Minibinder design against bacterial ribosomal protein bS18

Target, small ribosomal subunit protein bS18: MERNNRTRSAGGASGNRPRGRRRECEFTKLGILPDYKDIKRLQKYVTAQGKILPRRRTGVTAKMQRRLSIAIKRARHLALLPAAPSHTRG

Starting binder, 91 residues: DKWDKEFIALLKFAIKELKEMGLSPKLAIAILRDFIEIYETIKSDPKLYSRFNFNQMKNIFRRLVRLHIGGGDFELDDDDFDDDDDDYDDD

The predicted pose of the binder on its target:
Amino acid sequence: MERNNRTRSAGGASGNRPRGRRRECEFTKLGILPDYKDIKRLQKYVTAQGKILPRRRTGVTAKMQRRLSIAIKRARHLALLPAAPSHTRG
Amino acid sequence: DKWDKEFIALLKFAIKELKEMGLSPKLAIAILRDFIEIYETIKSDPKLYSRFNFNQMKNIFRRLVRLHIGGGDFELDDDDFDDDDDDYDDD
């Protein structure tokens, strides 16, 4: 009877990560693609510094993450989203 | 469908700019369609709307035109991602 140590030793106690749940990909759930014109939706996927959030925080699939990053970069180019200001060594 | 005076003024500006550029009708329509959608998105959010005055909306249009003409080529790259803190969960 395998009843205990595997699940704990799989690192269940190891995180000071937040509530360890993955969000469902909004784009897949709604049947839409990331679009630079949908600024309010894109804002949920950038940090306060303007960096693109990683997939595990957003639940976005790998396919949609690539499209999302392109859409965000286009929105930055249009000045609709902030450029990544924490990296401006200027 | 009920569009305010600011929106109509922006459309007139956009149509005039597109005519002066001599762009094909297909390209001009695509740019206008995207510009209209951007404006509607901005208007629907008071925080966004307060950030963009009439001149800034005109600048967005000009940048949109450059995006469509290919002056702003965008390729996938990795340096804009904040991905270094999440990839360890996939191990």

The site centred on the target's Tyr36, Lys37, Ile39, Leu78 and Leu80, which met the binder's second, third and fourth helices. The binder's long acidic tail ran past the target's Lys73, Arg74 and His77. All structures and binding outcomes here were computed, and none was measured. Mutations always refer to the binder.

Round 1. D80E/D85E lengthened two tail side chains. Asp80 had formed a salt bridge with the target's Lys73, while Asp85 had no steady partner. Predicted binding was essentially unchanged. In a shifted pose, Glu80 lay against Lys73 and paired with target Arg76, apparently trading one bridge for another. Glu85 stayed free.

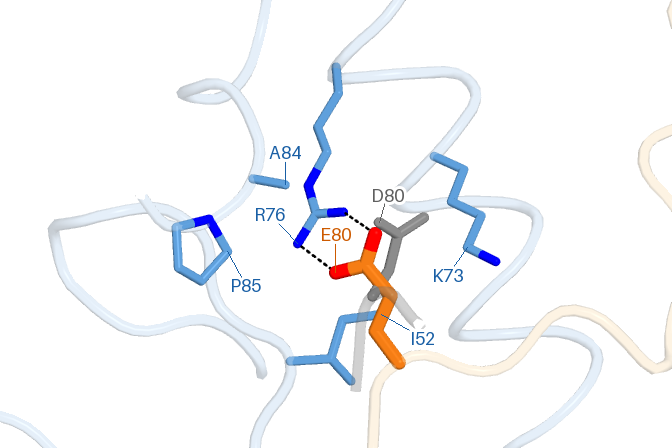
D80E, with the old side chain in gray, the new in orange and target residues, including Ile52, Lys73 and Arg76, in blue. Throughout, dashed lines are the polar contacts of just the one model drawn; some don't hold up in repeat predictions, and the text doesn't count them.

Round 2. In L64F/F74K/L76P/D89N, Leu64 had rested on the target's Tyr36 and Leu78, Phe74 on its Lys73, Arg74 and His77, and Leu76 on its Arg66 and Ile70. Asp89 had been free. Predicted affinity was lower. Phe64 kept both partners and binder Leu67 reached Leu78, but Lys74, Pro76 and Asn89 held nothing. A lysine facing a basic patch, or a proline constraining the tail, may have been costly.

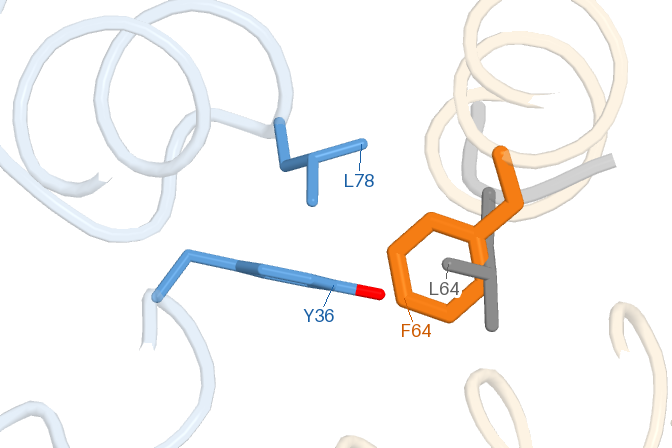
L64F beside target Tyr36 and Leu78.

Round 3. D80E/D86F altered Asp80, the partner of target Lys73, and the unengaged Asp86. Predicted binding stayed about level. Neither new residue made a lasting contact, suggesting that the bridge was dispensable in this design.

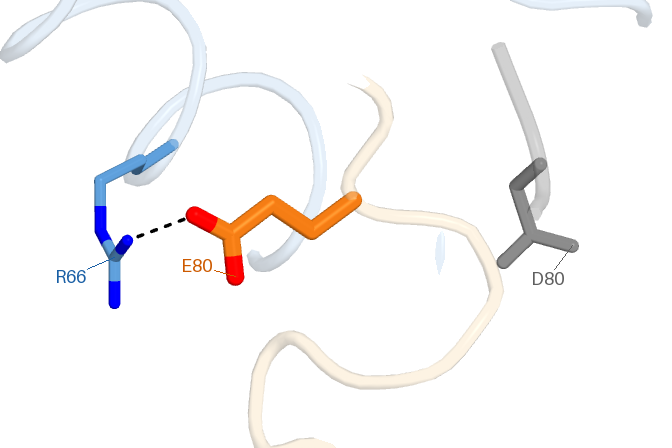
D80E and target Arg66, with the old binder laid onto the new pose.

Round 4. L76E/D85F/D89L replaced Leu76, which lay on the target's Arg66 and Ile70, and two free aspartates. Predicted affinity hardly moved. The pose shifted, with Glu76 grazing target Arg66 and Lys73, Leu89 grazing Arg57 and Phe85 unengaged. The original packing at position 76 seemed to contribute little.

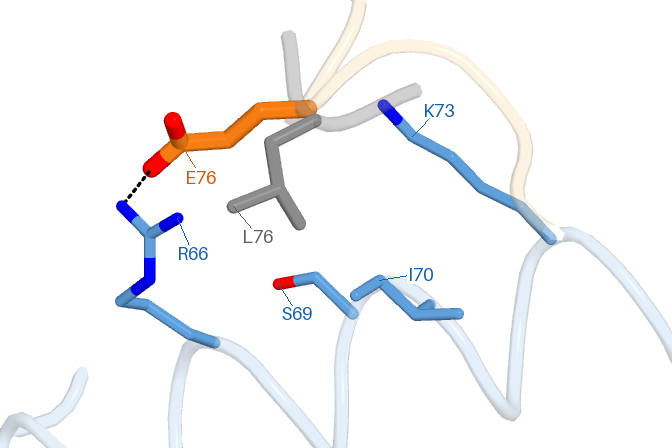
L76E near target Arg66, Ser69, Ile70 and Lys73.

Round 5. F74A/D82E/Y88F removed the ring lying on the target's Lys73, Arg74 and His77, lengthened Asp82, which touched its Lys51, and altered the free Tyr88. Predicted binding was unchanged. Ala74 and Glu82 lost their contacts, and Phe88 only brushed target Arg56. The Phe74 ring was therefore probably not essential, and the starting binder remained the best design so far.

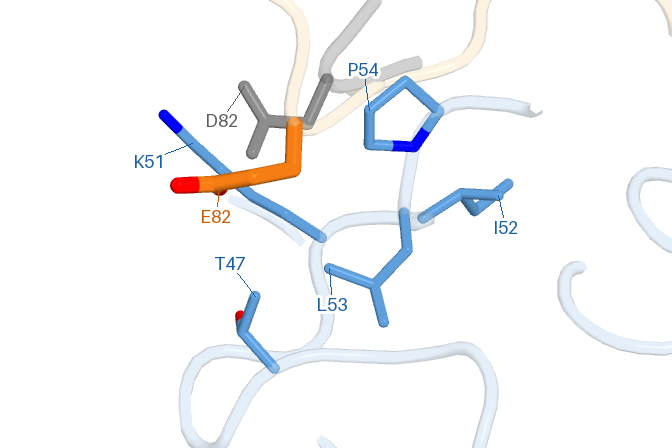
D82E near target Thr47, Lys51, Ile52, Leu53 and Pro54.

Round 6. T41N/L48I/L67M/D82E fell mainly in the helices. Thr41 had hydrogen-bonded to the backbone of target Lys37 and, like Leu48, touched Ile39. Leu67 had grazed target Arg74, and Asp82 had touched Lys51. The variant was expected to be a stronger binder and became the best design so far.

Asn41 kept the backbone bond, while binder Ile42 now met target Ile39. Ile48 covered the target's Ile39, Lys40 and Gln43, the flexible Met67 settled on its Tyr36 and Leu78, and Glu82 skimmed Thr47 and Lys51 to Pro54. Fuller coverage of the nonpolar surface is a plausible reason, though no single mutation can be credited.

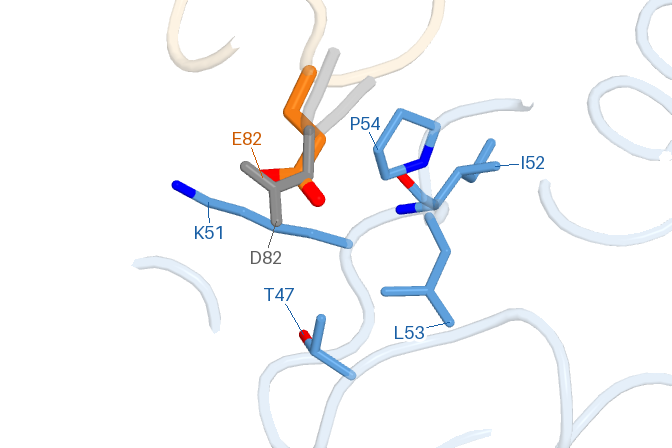
D82E alongside target Thr47 and Lys51 to Pro54.

Round 7. In D34E/F81E/D86L/D91L, Asp34 had hydrogen-bonded to target Tyr36 and formed a salt bridge with Lys37. Phe81 had lain on target Ile52 and Ser69, and the other two were free. Predicted affinity was similar. Glu34 preserved the interactions, so either acid appeared to fit there. Glu81 only skimmed target Ile52, Lys73 and Arg76, and neither leucine found a partner.

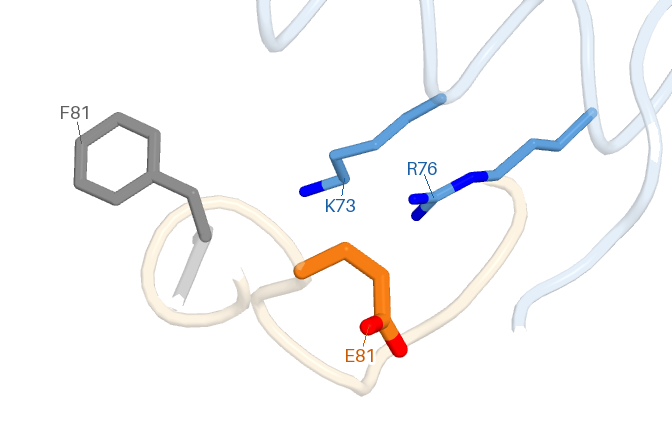
F81E near target Lys73 and Arg76, with the old binder laid onto the new pose.

Round 8. E37Q/D45Q/R63L neutralised three charges. Glu37 had sat against target Lys37, close to the like-charged Asp35, and Asp45 against Lys40. Arg63 had hydrogen-bonded to the backbone of target His77 and leaned on Leu78. Predicted binding was sharply reduced. All three replacements kept their packing, and binder Met67 reached His77, but leucine could not supply the hydrogen bond. That loss, weaker attraction to the two lysines, or both could explain the drop.

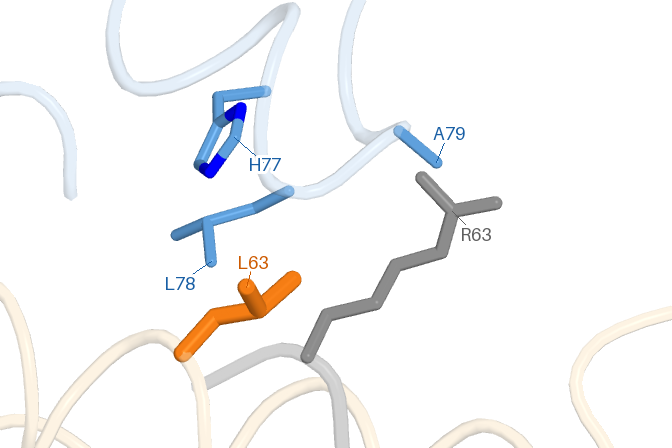
R63L beside target His77, Leu78 and Ala79.

Round 9. E37D/N41D/E75Q changed Glu37, which lay on target Lys37, Asn41, which bonded to that lysine's backbone, and Glu75, which grazed Lys73. The result was expected to be a weaker binder. Asp37 still touched Lys37, and Gln75 came free. Asp41 touched target Asp38 and Ile39 and bonded to the backbone of Ile39 and Lys40 instead. Its negative charge beside Asp38 may have outweighed those bonds.

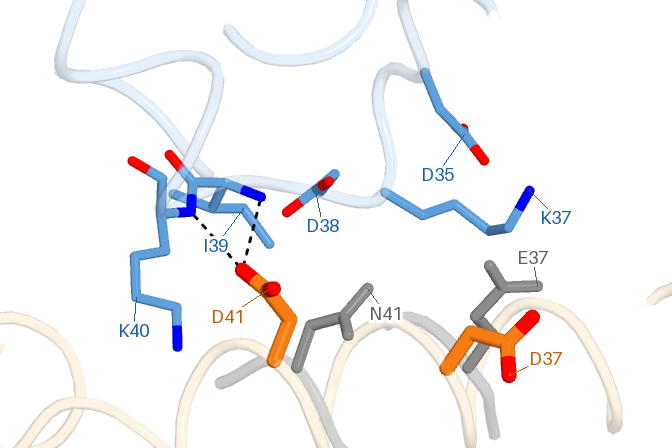
N41D and E37D facing target Asp35 and Lys37 to Lys40.

Round 10. N41H/F74Q/D77I/F81Y replaced Asn41, bonded to the target's Lys37 backbone, Phe74 on its His77, the free Asp77, and Phe81 on its Ile52 and Ser69. Predicted binding changed little. The pose shifted, His41 rested on target Lys37 and Asp38, Ile77 brushed Lys73, and Gln74 and Tyr81 disengaged. Packing at position 41 may have made up for the missing hydrogen bond.

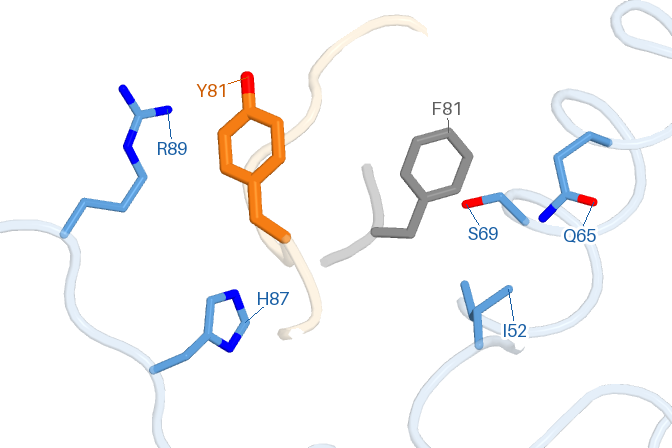
F81Y with target residues including Ile52, Gln65 and Ser69.

Round 11. In G72D/D79L/Y88F, Gly72 had lightly touched target Arg74, Asp79 had been free, and Tyr88 had skimmed Arg55 and Arg56. Predicted affinity remained about the same. Asp72 gained a salt bridge with Arg74, while Leu79 and Phe88 had no stable contacts. An exposed bridge may add little because water competes for both charges.

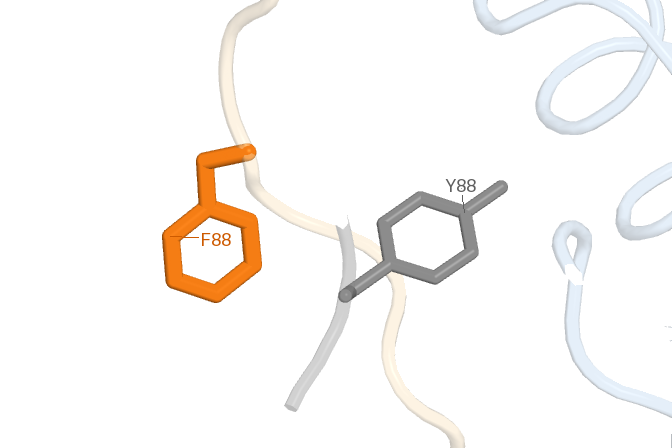
Y88F, with the old binder laid onto the new pose and no target residue close enough to draw.

Round 12. D85F/Y88F/D89L made the end of the tail more hydrophobic. The aspartates had been unengaged, and Tyr88 had only brushed target Arg55 and Arg56. Predicted binding was improved, making this the best design so far. None of the new residues touched the target steadily, so the contacts did not explain the gain. Each mutation had also appeared in earlier combinations without a predicted benefit.

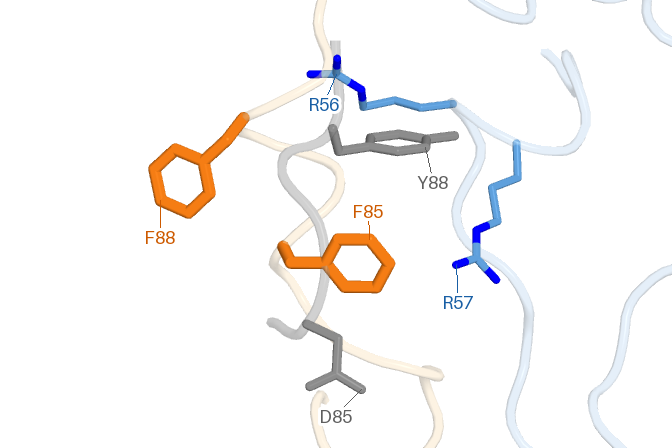
Y88F and D85F near target Arg56 and Arg57, with the old binder laid onto the new pose.

Round 13. N41T/F81Y/F85Y/D87R altered Asn41, bonded to the target's Lys37 backbone, Phe81 on its Ile52, and the free Phe85 and Asp87. Predicted affinity was much lower. Thr41 kept the bond and touched target Ile39, Tyr81 kept Ile52 and bonded to Ser69, and Tyr85 and Arg87 stayed free. Binder Ile38 gained target Tyr36, but Met67 lost Leu78. That lost packing, or an added positive charge near a basic target, may have been responsible.

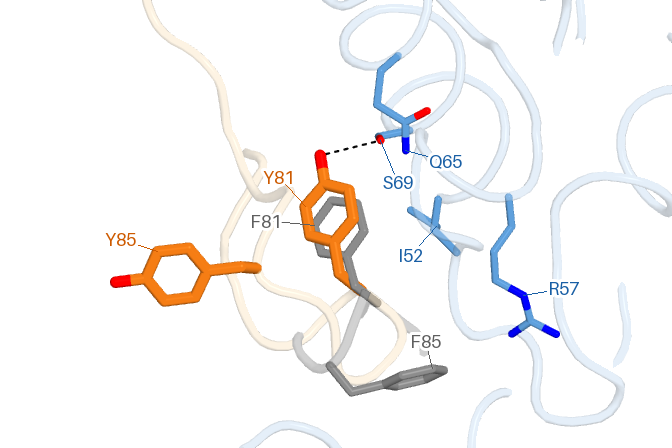
F81Y and F85Y with target Ile52, Arg57, Gln65 and Ser69.

Round 14. D4E/R66Q changed two residues without steady target contacts. Predicted binding was about the same. Both replacements also stayed out of the interface, the likely reason, although binder Leu76 now touched target Lys73.

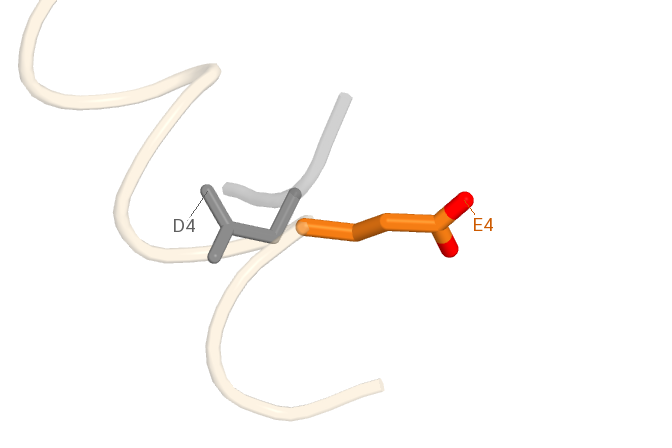
D4E, with no target residue close enough to draw.

Round 15. In E37I/M67Q/F81V/F88L, Glu37 had lain on target Lys37, Met67 on Tyr36, Arg74 and Leu78, and Phe81 on Ile52. Phe88 had been free. Predicted binding was reduced. The pose shifted and binder Asp34 lost its salt bridge with Lys37. Ile37 still touched that lysine, Gln67 kept only Leu78, and Val81 and Leu88 held nothing. A polar amide on the nonpolar patch and weaker charge pairing around Lys37 were both plausible causes.

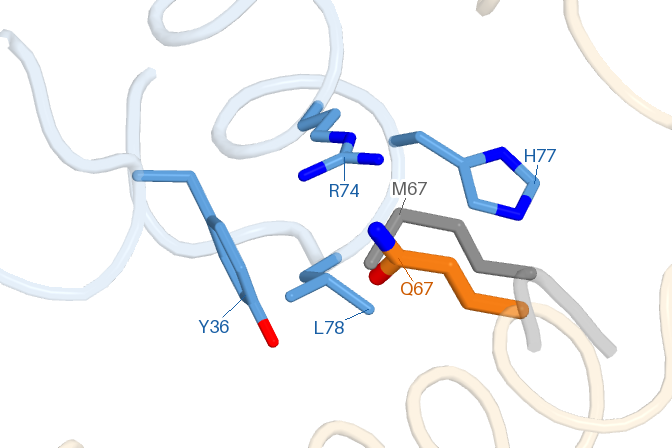
M67Q beside target Tyr36, Arg74, His77 and Leu78.

Round 16. D1S/N53S replaced the first residue and a loop asparagine, neither in steady contact with the target. Predicted affinity was higher, and both mutations were kept. The serines stayed unengaged, while binder Phe81 regained target Ser69. Any effect was presumably indirect, since the contacts offered little explanation.

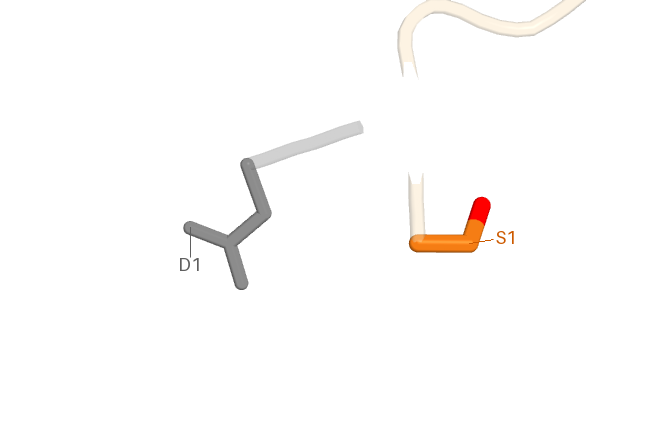
D1S, with the old binder laid onto the new pose and no target residue close enough to draw.

The round 16 design was the best overall, carrying D1S/T41N/L48I/N53S/L67M/D82E/D85F/Y88F/D89L. It was expected to be a far stronger binder than the start, and its interface was modelled with confidence.

Final binder: SKWDKEFIALLKFAIKELKEMGLSPKLAIAILRDFIEIYENIKSDPKIYSRFSFNQMKNIFRRLVRMHIGGGDFELDDDDFEDDFDDFLDD

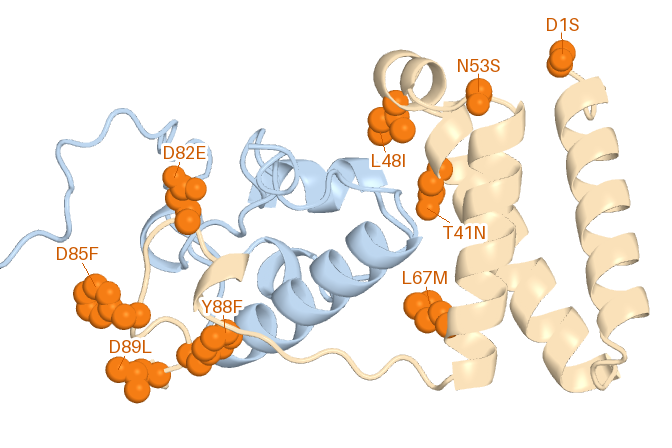
The final complex, with the target in pale blue, the binder in pale orange and side chains that differ from the start as orange spheres.

For this target, the predictions favored a nonpolar core bordered by polar contacts. The binder's Leu64 and Met67 covered target Tyr36 and Leu78, its Ile38, Phe52 and Ile60 surrounded Leu80, and its Ile42 and Ile48 covered Ile39. At the border, the favored binder residues were Asp or Glu at 34 and Glu37 against target Lys37, Asp45 against Lys40, a neutral polar residue at 41, and Arg63 bonding to the His77 backbone. In the final model, the binder's Arg51 also bonded to the target's Leu80 backbone, Asp80 and Glu82 made backbone bonds with Ile52, and tail aspartates paired with Arg55, Arg56, Lys73 and Arg76. The tail nevertheless tolerated many substitutions.

The predictions argued against replacing the binder's Glu37 or Arg63, neutralising Asp45, putting an acid at 41 or a polar residue at 67, and adding positive charge to the tail. Each was tested only alongside other mutations, so these cautions remain inferences.